Fitting an antibody to a small, highly charged repressor

How does an antibody grip a small protein covered in charges? Polar groups are already comfortable in water, so burying them pays only if they find good partners, and nonpolar surfaces have to match closely in shape. That was the problem posed by the helices and loops of the CI repressor from Acetobacteraceae.

The target sequence, possibly a single domain, was: MEPSELRKRVGGCKKLAEGIGLRSHSAVLKWKRIPDKHIVAIESAFGIPREELRPDLYERKSEAA

The starting antibody Fv was: VH: EVQLVESGGGLVQPGGSLRLSCAASGFTFRDGMMHWVRQAPGKGLEWVARIATGTGSTRYADSVKGRFTISADTSKNTAYLQMNSLRAEDTAVYYCSRILYGGLLLRIVWGQGTLVTVSS VL: DIQMTQSPSSLSASVGDRVTITCRASQDIDIYLAWYQQKPGKAPKLLIYSASTLESGVPSRFSGSRSGTDFTLTISSLQPEDFATYYCQQYYNTPWTFGQGTKVEIK

A model of the two together, with the target as the first chain:
């Protein structure tokens, strides 16, 4: 997932930064990719699985319903 | 005040079904991950399932795949665990749990648990 | 899956002793480790979350620390009510995994 797609999905850079406890909203705009150090916080705060956030770091697995 | 309250536990025969509920309050339920964890009598803790309420994405422990279904109803601030084809080894206290965040640290919170007994 | 290796499996100590329990994660889990106390016939009680943050109402003699993938629970001055089994848990990734437990017995 690109950082811009994440910002759109969660309702903007302010909501994203506040949702994971970052003081600087503008720091989020400088991300070239979603930082691995924030993956657990983003997943927990917005309910977006880490496999969607960083598919290069996490393998998608088949899930039973 | 953050609260998780489990309900729906009871006595059921092997092959039977139960639905557990986890009622949540004091935080924004719609966003985040809800988890179920269980502890069999005299045993350690075992993670069971989780649901990402933002996407509806689910994951299950191998021991329950195909038999248990985790779900959530955001209008009721409630997560559910539908347990089918129950076995004696599913006897446990079932807890719901969630990671809350805000400010500086990710805090883990737990409900009080609900007992499920699977016995003839 | 992330394995949590907890040691020792049991220990005996006297009131007033400093007790140390260790968990090692099989891979990096950042700070996402919790410690629990469980007494016979009771539900587990959260002591520490985020490796070192004390849960509300937990006595200050309990503390947690991290060095890489090695995590430590310390009881600075053991009390009679601290007789219990202690578990570590990682919540960095699913499945969440737990140490096998450490039984602490008071001499």

Every structure and binding verdict here came from computation, and none from experiment. Numbering runs sequentially along each chain; antibody residues carry VH or VL, and the others belong to the target. Each step altered the working design, the best so far, which at first could not be placed reliably on the target.

The first step changed VH threonine 58 to tryptophan and VL tyrosine 92 to lysine. Predicted binding stayed about the same. With no dependable placement before or after, there were no contacts to interpret, and the starting design was kept.

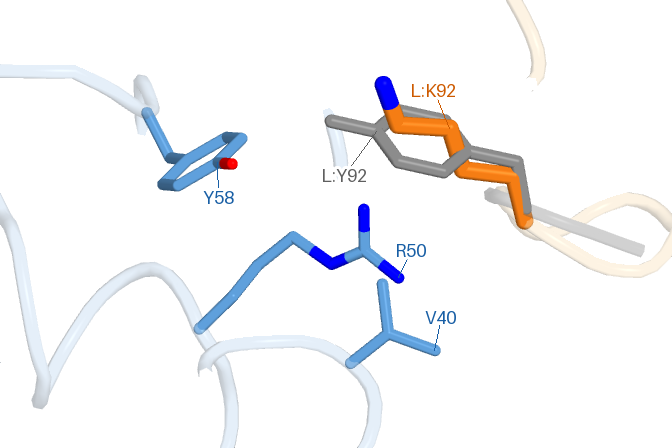
VL tyrosine 92 to lysine near target Val40, Arg50 and Tyr58, with the old side chain gray, the new one orange and target residues blue. Only one of the repeated predictions is pictured each time, with dashes for its possible hydrogen bonds; the text follows the consensus of the predictions, so the two can differ.

Next came VH aspartate 31 to glutamate, VH leucine 106 to glutamate and VL tyrosine 32 to phenylalanine. The modelled interaction got weaker. The binding geometry remained uncertain, leaving the decline unexplained.

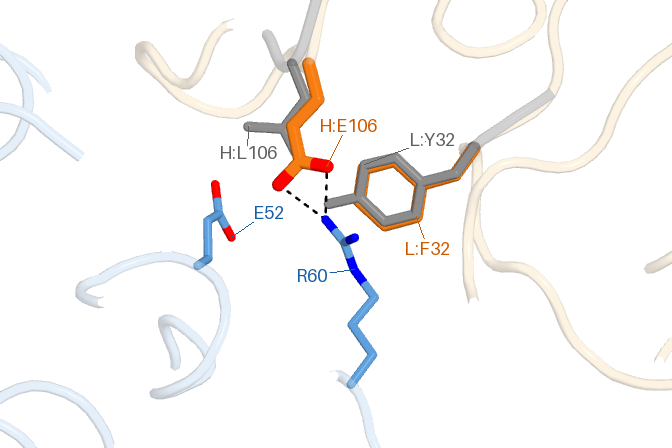
VH leucine 106 to glutamate and VL tyrosine 32 to phenylalanine, with target Glu52 and Arg60 and the old binder laid onto the new pose.

With VH aspartate 31 changed to valine and VH arginine 59 to asparagine, the antibody was predicted to bind more weakly. Again, no trustworthy complex showed why.

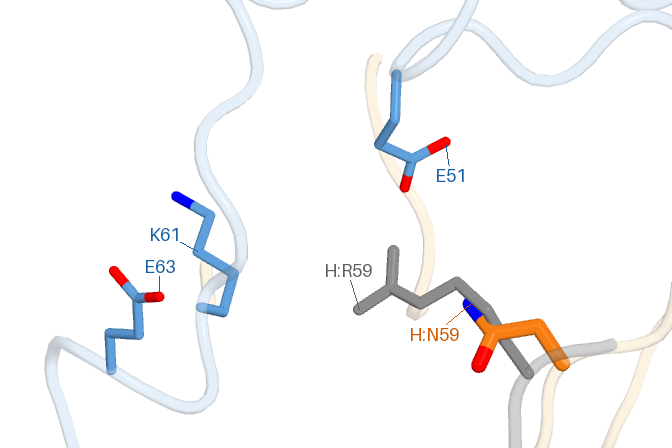
VH arginine 59 to asparagine, with target Glu51, Lys61 and Glu63.

The fourth step took VH tyrosine 101 to isoleucine and VL tyrosine 92 to arginine. The modelled interaction got stronger, and this became the working design. A credible complex now appeared. VH Ile101, in CDR-H3, lay against target Ile20, Ala41 and Ala45, a nonpolar patch suited to a branched hydrocarbon. VL Arg92, in CDR-L3, formed a salt bridge with Asp36, leaned on Val40 and hydrogen-bonded to Tyr58. Its backbone also bonded to target Arg50, although this left two positive charges close together. Either change, or both, could have settled the placement.

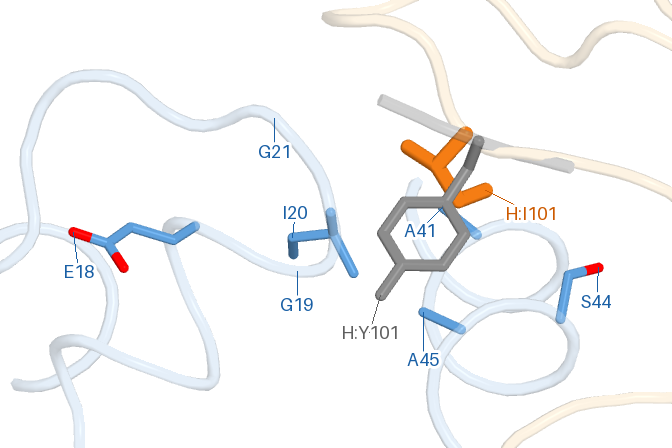
VH tyrosine 101 to isoleucine, with target Ile20, Ala41, Ser44 and Ala45.

Then VH aspartate 31 and VH threonine 58 both went to leucine, and VL asparagine 93 to serine. This variant was predicted to bind far more tightly, and all three changes were carried forward. Their own contacts explained little. VH Leu31 gave up the aspartate's contact with Phe46, VH Leu58 only grazed Glu63, as threonine had, and VL Ser93 kept a hydrogen bond to target Arg50. Elsewhere, VH Arg59 lost a salt bridge to Glu51, while VH Arg30 settled against Val10 and Phe46 and hydrogen-bonded to the Val10 backbone. The benefit may therefore have been indirect.

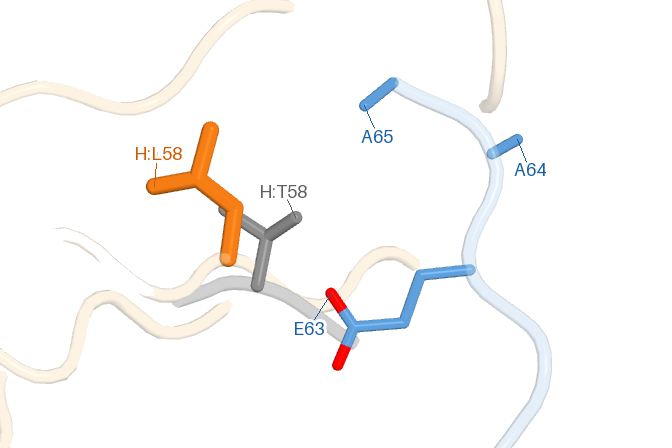
VH threonine 58 to leucine, with target Glu63, Ala64 and Ala65.

The sixth step changed VH glycine 54 to proline, and VL serine 93 and threonine 94 to isoleucine. Predicted binding weakened. The glycine's backbone had hydrogen-bonded to Arg9 and Gly47; proline, which is rigid and lacks an amide hydrogen, made neither bond. VL Ile93 could not replace serine's bond to target Arg50, and VL position 94 had no lasting contact either way. VH Arg30 also let go, and new contacts with Phe46 and Gly47 apparently did not compensate.

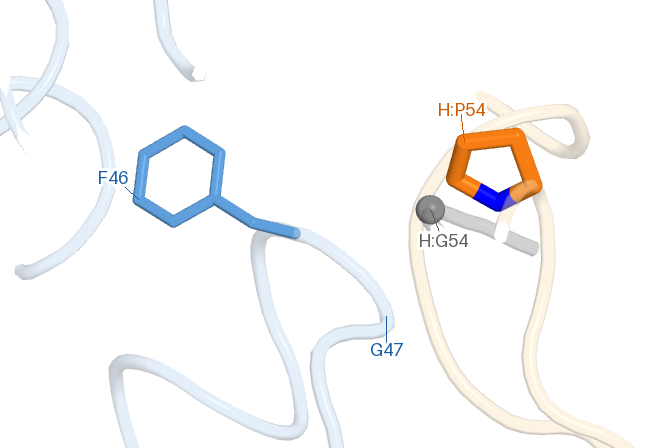
VH glycine 54 to proline, with target Phe46 and Gly47.

Changing VH isoleucine 101 to tryptophan and VL serine 93 to histidine made the modelled interaction much weaker. Histidine preserved the bond to target Arg50. Tryptophan still met Ile20 and Ala41 and reached Gly21, but lost Ser44 and Ala45, suggesting that a broad ring fitted this patch less well. The salt bridge between VH Arg50 and target Glu51 disappeared too.

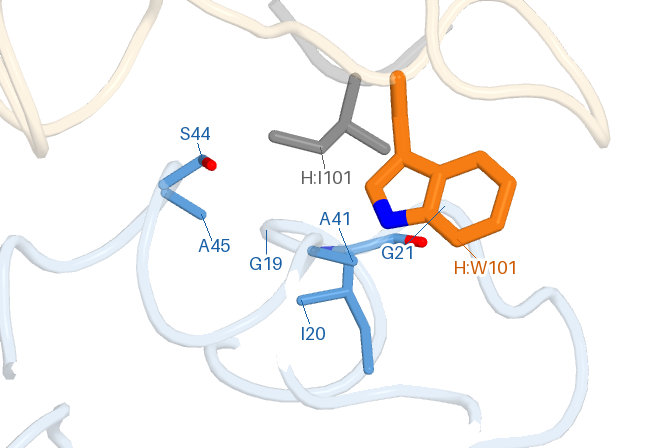
VH isoleucine 101 to tryptophan, with target Ile20, Gly21, Ala41, Ser44 and Ala45.

In the eighth step, VH arginine 50 became lysine and VH serine 57 became proline. Much weaker binding was predicted, and the complex was no longer well defined. The arginine had paired with Glu51 and the serine had rested on Pro49, so either change could have disturbed CDR-H2.

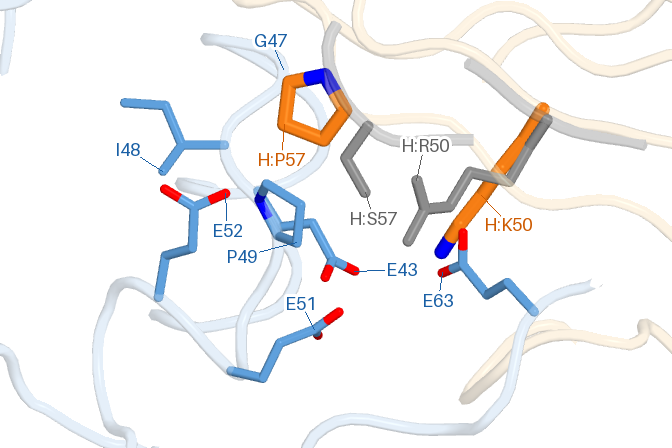
VH serine 57 to proline and VH arginine 50 to lysine, laid onto the earlier design's pose, with target Glu43, Pro49 and Glu51.

VH arginine 50 to lysine was then combined with VH leucine 58 to valine. The modelled interaction again got far weaker, with no reliable placement. Since VH Leu58 had hardly met the target, suspicion fell on the change shared by both steps. Lysine keeps the charge but may lack the reach and hydrogen-bonding geometry that arginine offered Glu51, though it was never tested alone.

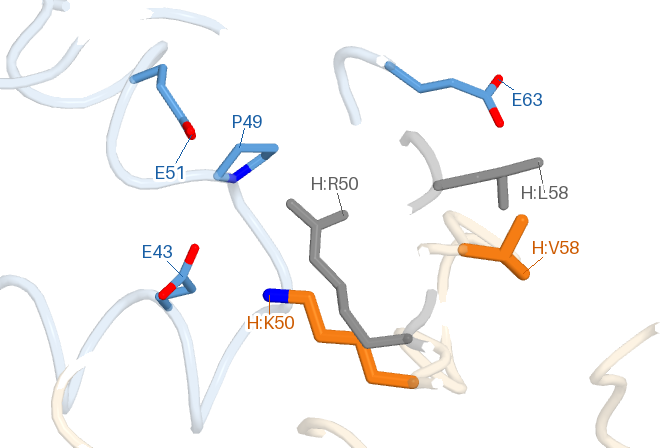
VH arginine 50 to lysine and VH leucine 58 to valine, with target Glu51 and Glu63.

The tenth step took VH arginine 30 to serine and VL arginine 92 back to tyrosine. The antibody was predicted to bind far more weakly. The short serine lost Val10 and Phe46. Tyrosine kept Val40 and bonded to target Arg50 without the charge repulsion, but gave up Tyr58. The antibody also shifted, losing its Glu51 salt bridge and a backbone bond to Ser44, so the cost could not be assigned to one position.

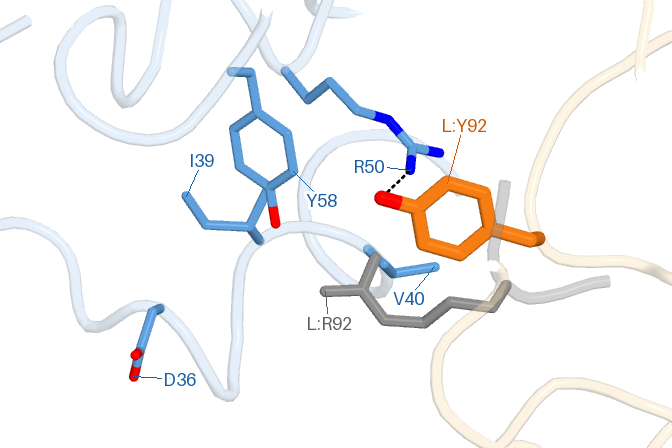
VL arginine 92 to tyrosine, with target Asp36, Val40, Arg50 and Tyr58.

Next, VH threonine 55 went to proline, VH leucine 106 to phenylalanine and VL tyrosine 32 to phenylalanine. The modelled interaction weakened sharply. Threonine had bonded backbone to backbone with Gly47 and touched Ile48, Pro49 and Glu52; proline retained only Pro49. VH Phe106 kept Ala41 but lost Val40, while VL Phe32 still met Val40. A regained salt bridge from VL Arg92 to Asp36 seemingly could not offset the poorer fit.

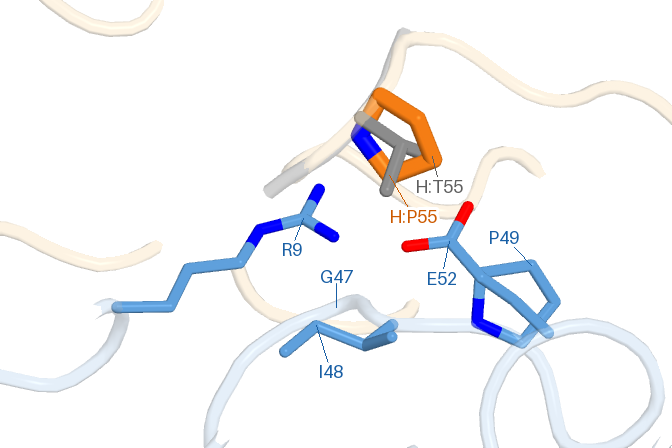
VH threonine 55 to proline, with target Gly47, Ile48, Pro49 and Glu52.

The twelfth step changed VH arginine 30 to aspartate, VH glycine 54 to asparagine and VL threonine 94 to serine. Predicted binding was much weaker. VH Asp30 lost Val10 and Phe46, and VH Asn54 took over those contacts but forfeited glycine's bonds to Arg9 and Gly47. VL position 94 stayed unengaged. The antibody moved, gaining contacts with Lys15 and Glu18 that appeared poor substitutes for its lost Ser44 backbone bond and Glu51 salt bridge.

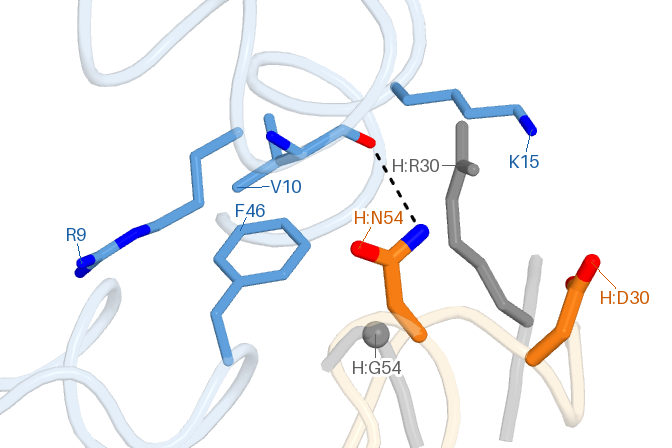
VH glycine 54 to asparagine and VH arginine 30 to aspartate, with target Arg9, Val10, Lys15 and Phe46 and the old binder laid onto the new pose.

When VH phenylalanine 29 became serine and VH alanine 52 became valine, the modelled interaction got far weaker and the placement became uncertain. Alanine had sat against Gly47 and Pro49, where valine may have been too bulky. The phenylalanine had no persistent target contact, but this residue commonly supports CDR-H1 from within, so its removal may also have mattered.

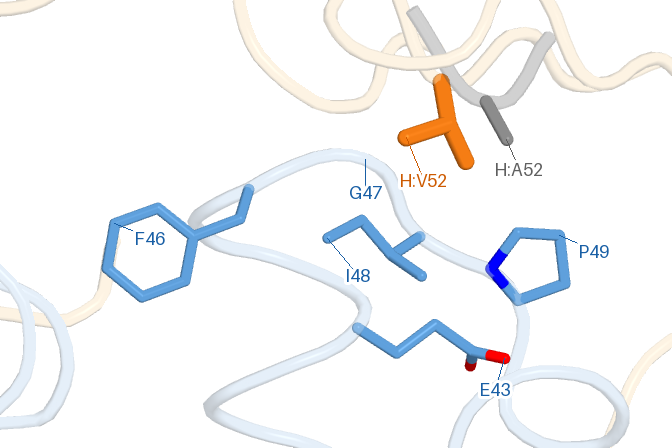
VH alanine 52 to valine, laid onto the earlier design's pose, with target Gly47 and Pro49.

Then came VH glycine 32 to proline, VH leucine 106 to lysine and VL tyrosine 91 to aspartate. This design was predicted to bind much more weakly. Proline pressed on Ser44 where glycine had skimmed Ser44 through Gly47. Lysine abandoned Val40 and Ala41, as a charged group might on a nonpolar surface. VL Asp91 traded a faint touch on Val40 for a backbone bond to target Arg50, but the antibody shifted and VH Arg30 lost its hold.

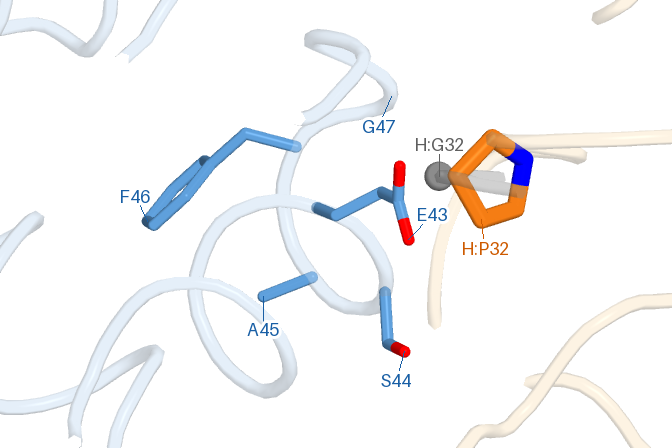
VH glycine 32 to proline, with target Ser44, Ala45, Phe46 and Gly47.

The fifteenth step took VH methionine 33 to valine, VH arginine 59 to tyrosine and VH leucine 106 to alanine. The modelled interaction got far weaker, leaving no dependable complex. Methionine had lain across Glu43, Ser44 and Pro49, with a backbone bond to Ser44, and leucine had covered Val40 and Ala41. Shortening both plausibly left gaps, and removing the positive charge beside Lys61 brought no rescue.

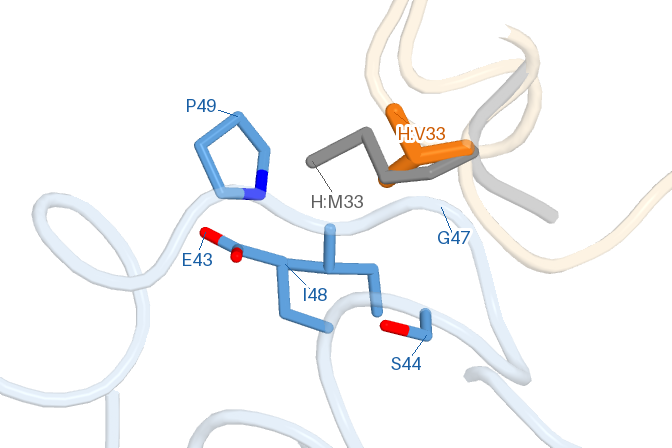
VH methionine 33 to valine, laid onto the earlier design's pose, with target Glu43, Ser44 and Pro49.

The best design was thus the one from step five, with VH Leu31, Leu58 and Ile101 and VL Arg92 and Ser93. It had a confidently modelled interface and was predicted to bind far more tightly than the start.

Its sequence was: VH: EVQLVESGGGLVQPGGSLRLSCAASGFTFRLGMMHWVRQAPGKGLEWVARIATGTGSLRYADSVKGRFTISADTSKNTAYLQMNSLRAEDTAVYYCSRILIGGLLLRIVWGQGTLVTVSS VL: DIQMTQSPSSLSASVGDRVTITCRASQDIDIYLAWYQQKPGKAPKLLIYSASTLESGVPSRFSGSRSGTDFTLTISSLQPEDFATYYCQQYRSTPWTFGQGTKVEIK

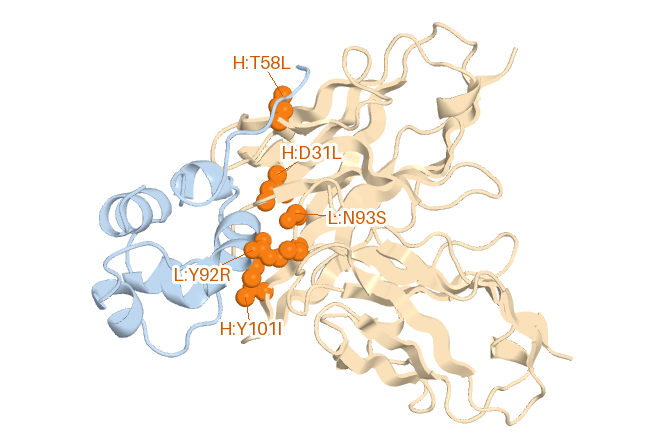
The whole final complex, with the target pale blue, the binder pale orange and the side chains that differ from the start as orange spheres.

What, then, did this target want? Because changes always came in groups, each preference remains an inference. The predictions favored medium-sized aliphatic side chains, VH Ile101 and Leu106, on the surface formed by target Ile20, Val40, Ala41 and Ala45, with VH Met33 reaching across Ser44 to Pro49. Against the loop at Gly47 and Pro49, they favored small residues, VH Ala52, Gly54 and Thr55, the latter two bonding through their backbones.

Around that core, the predictions favored VH Arg50 paired with Glu51, VH Arg30 along Val10 and Phe46, VL Arg92 reaching Tyr58, and a small hydrogen-bonding residue at VL 93 facing target Arg50. They argued against prolines in the contacting VH loops, large rings or charges on the nonpolar patch, and replacing those arginines, even with the lysine tried at VH 50.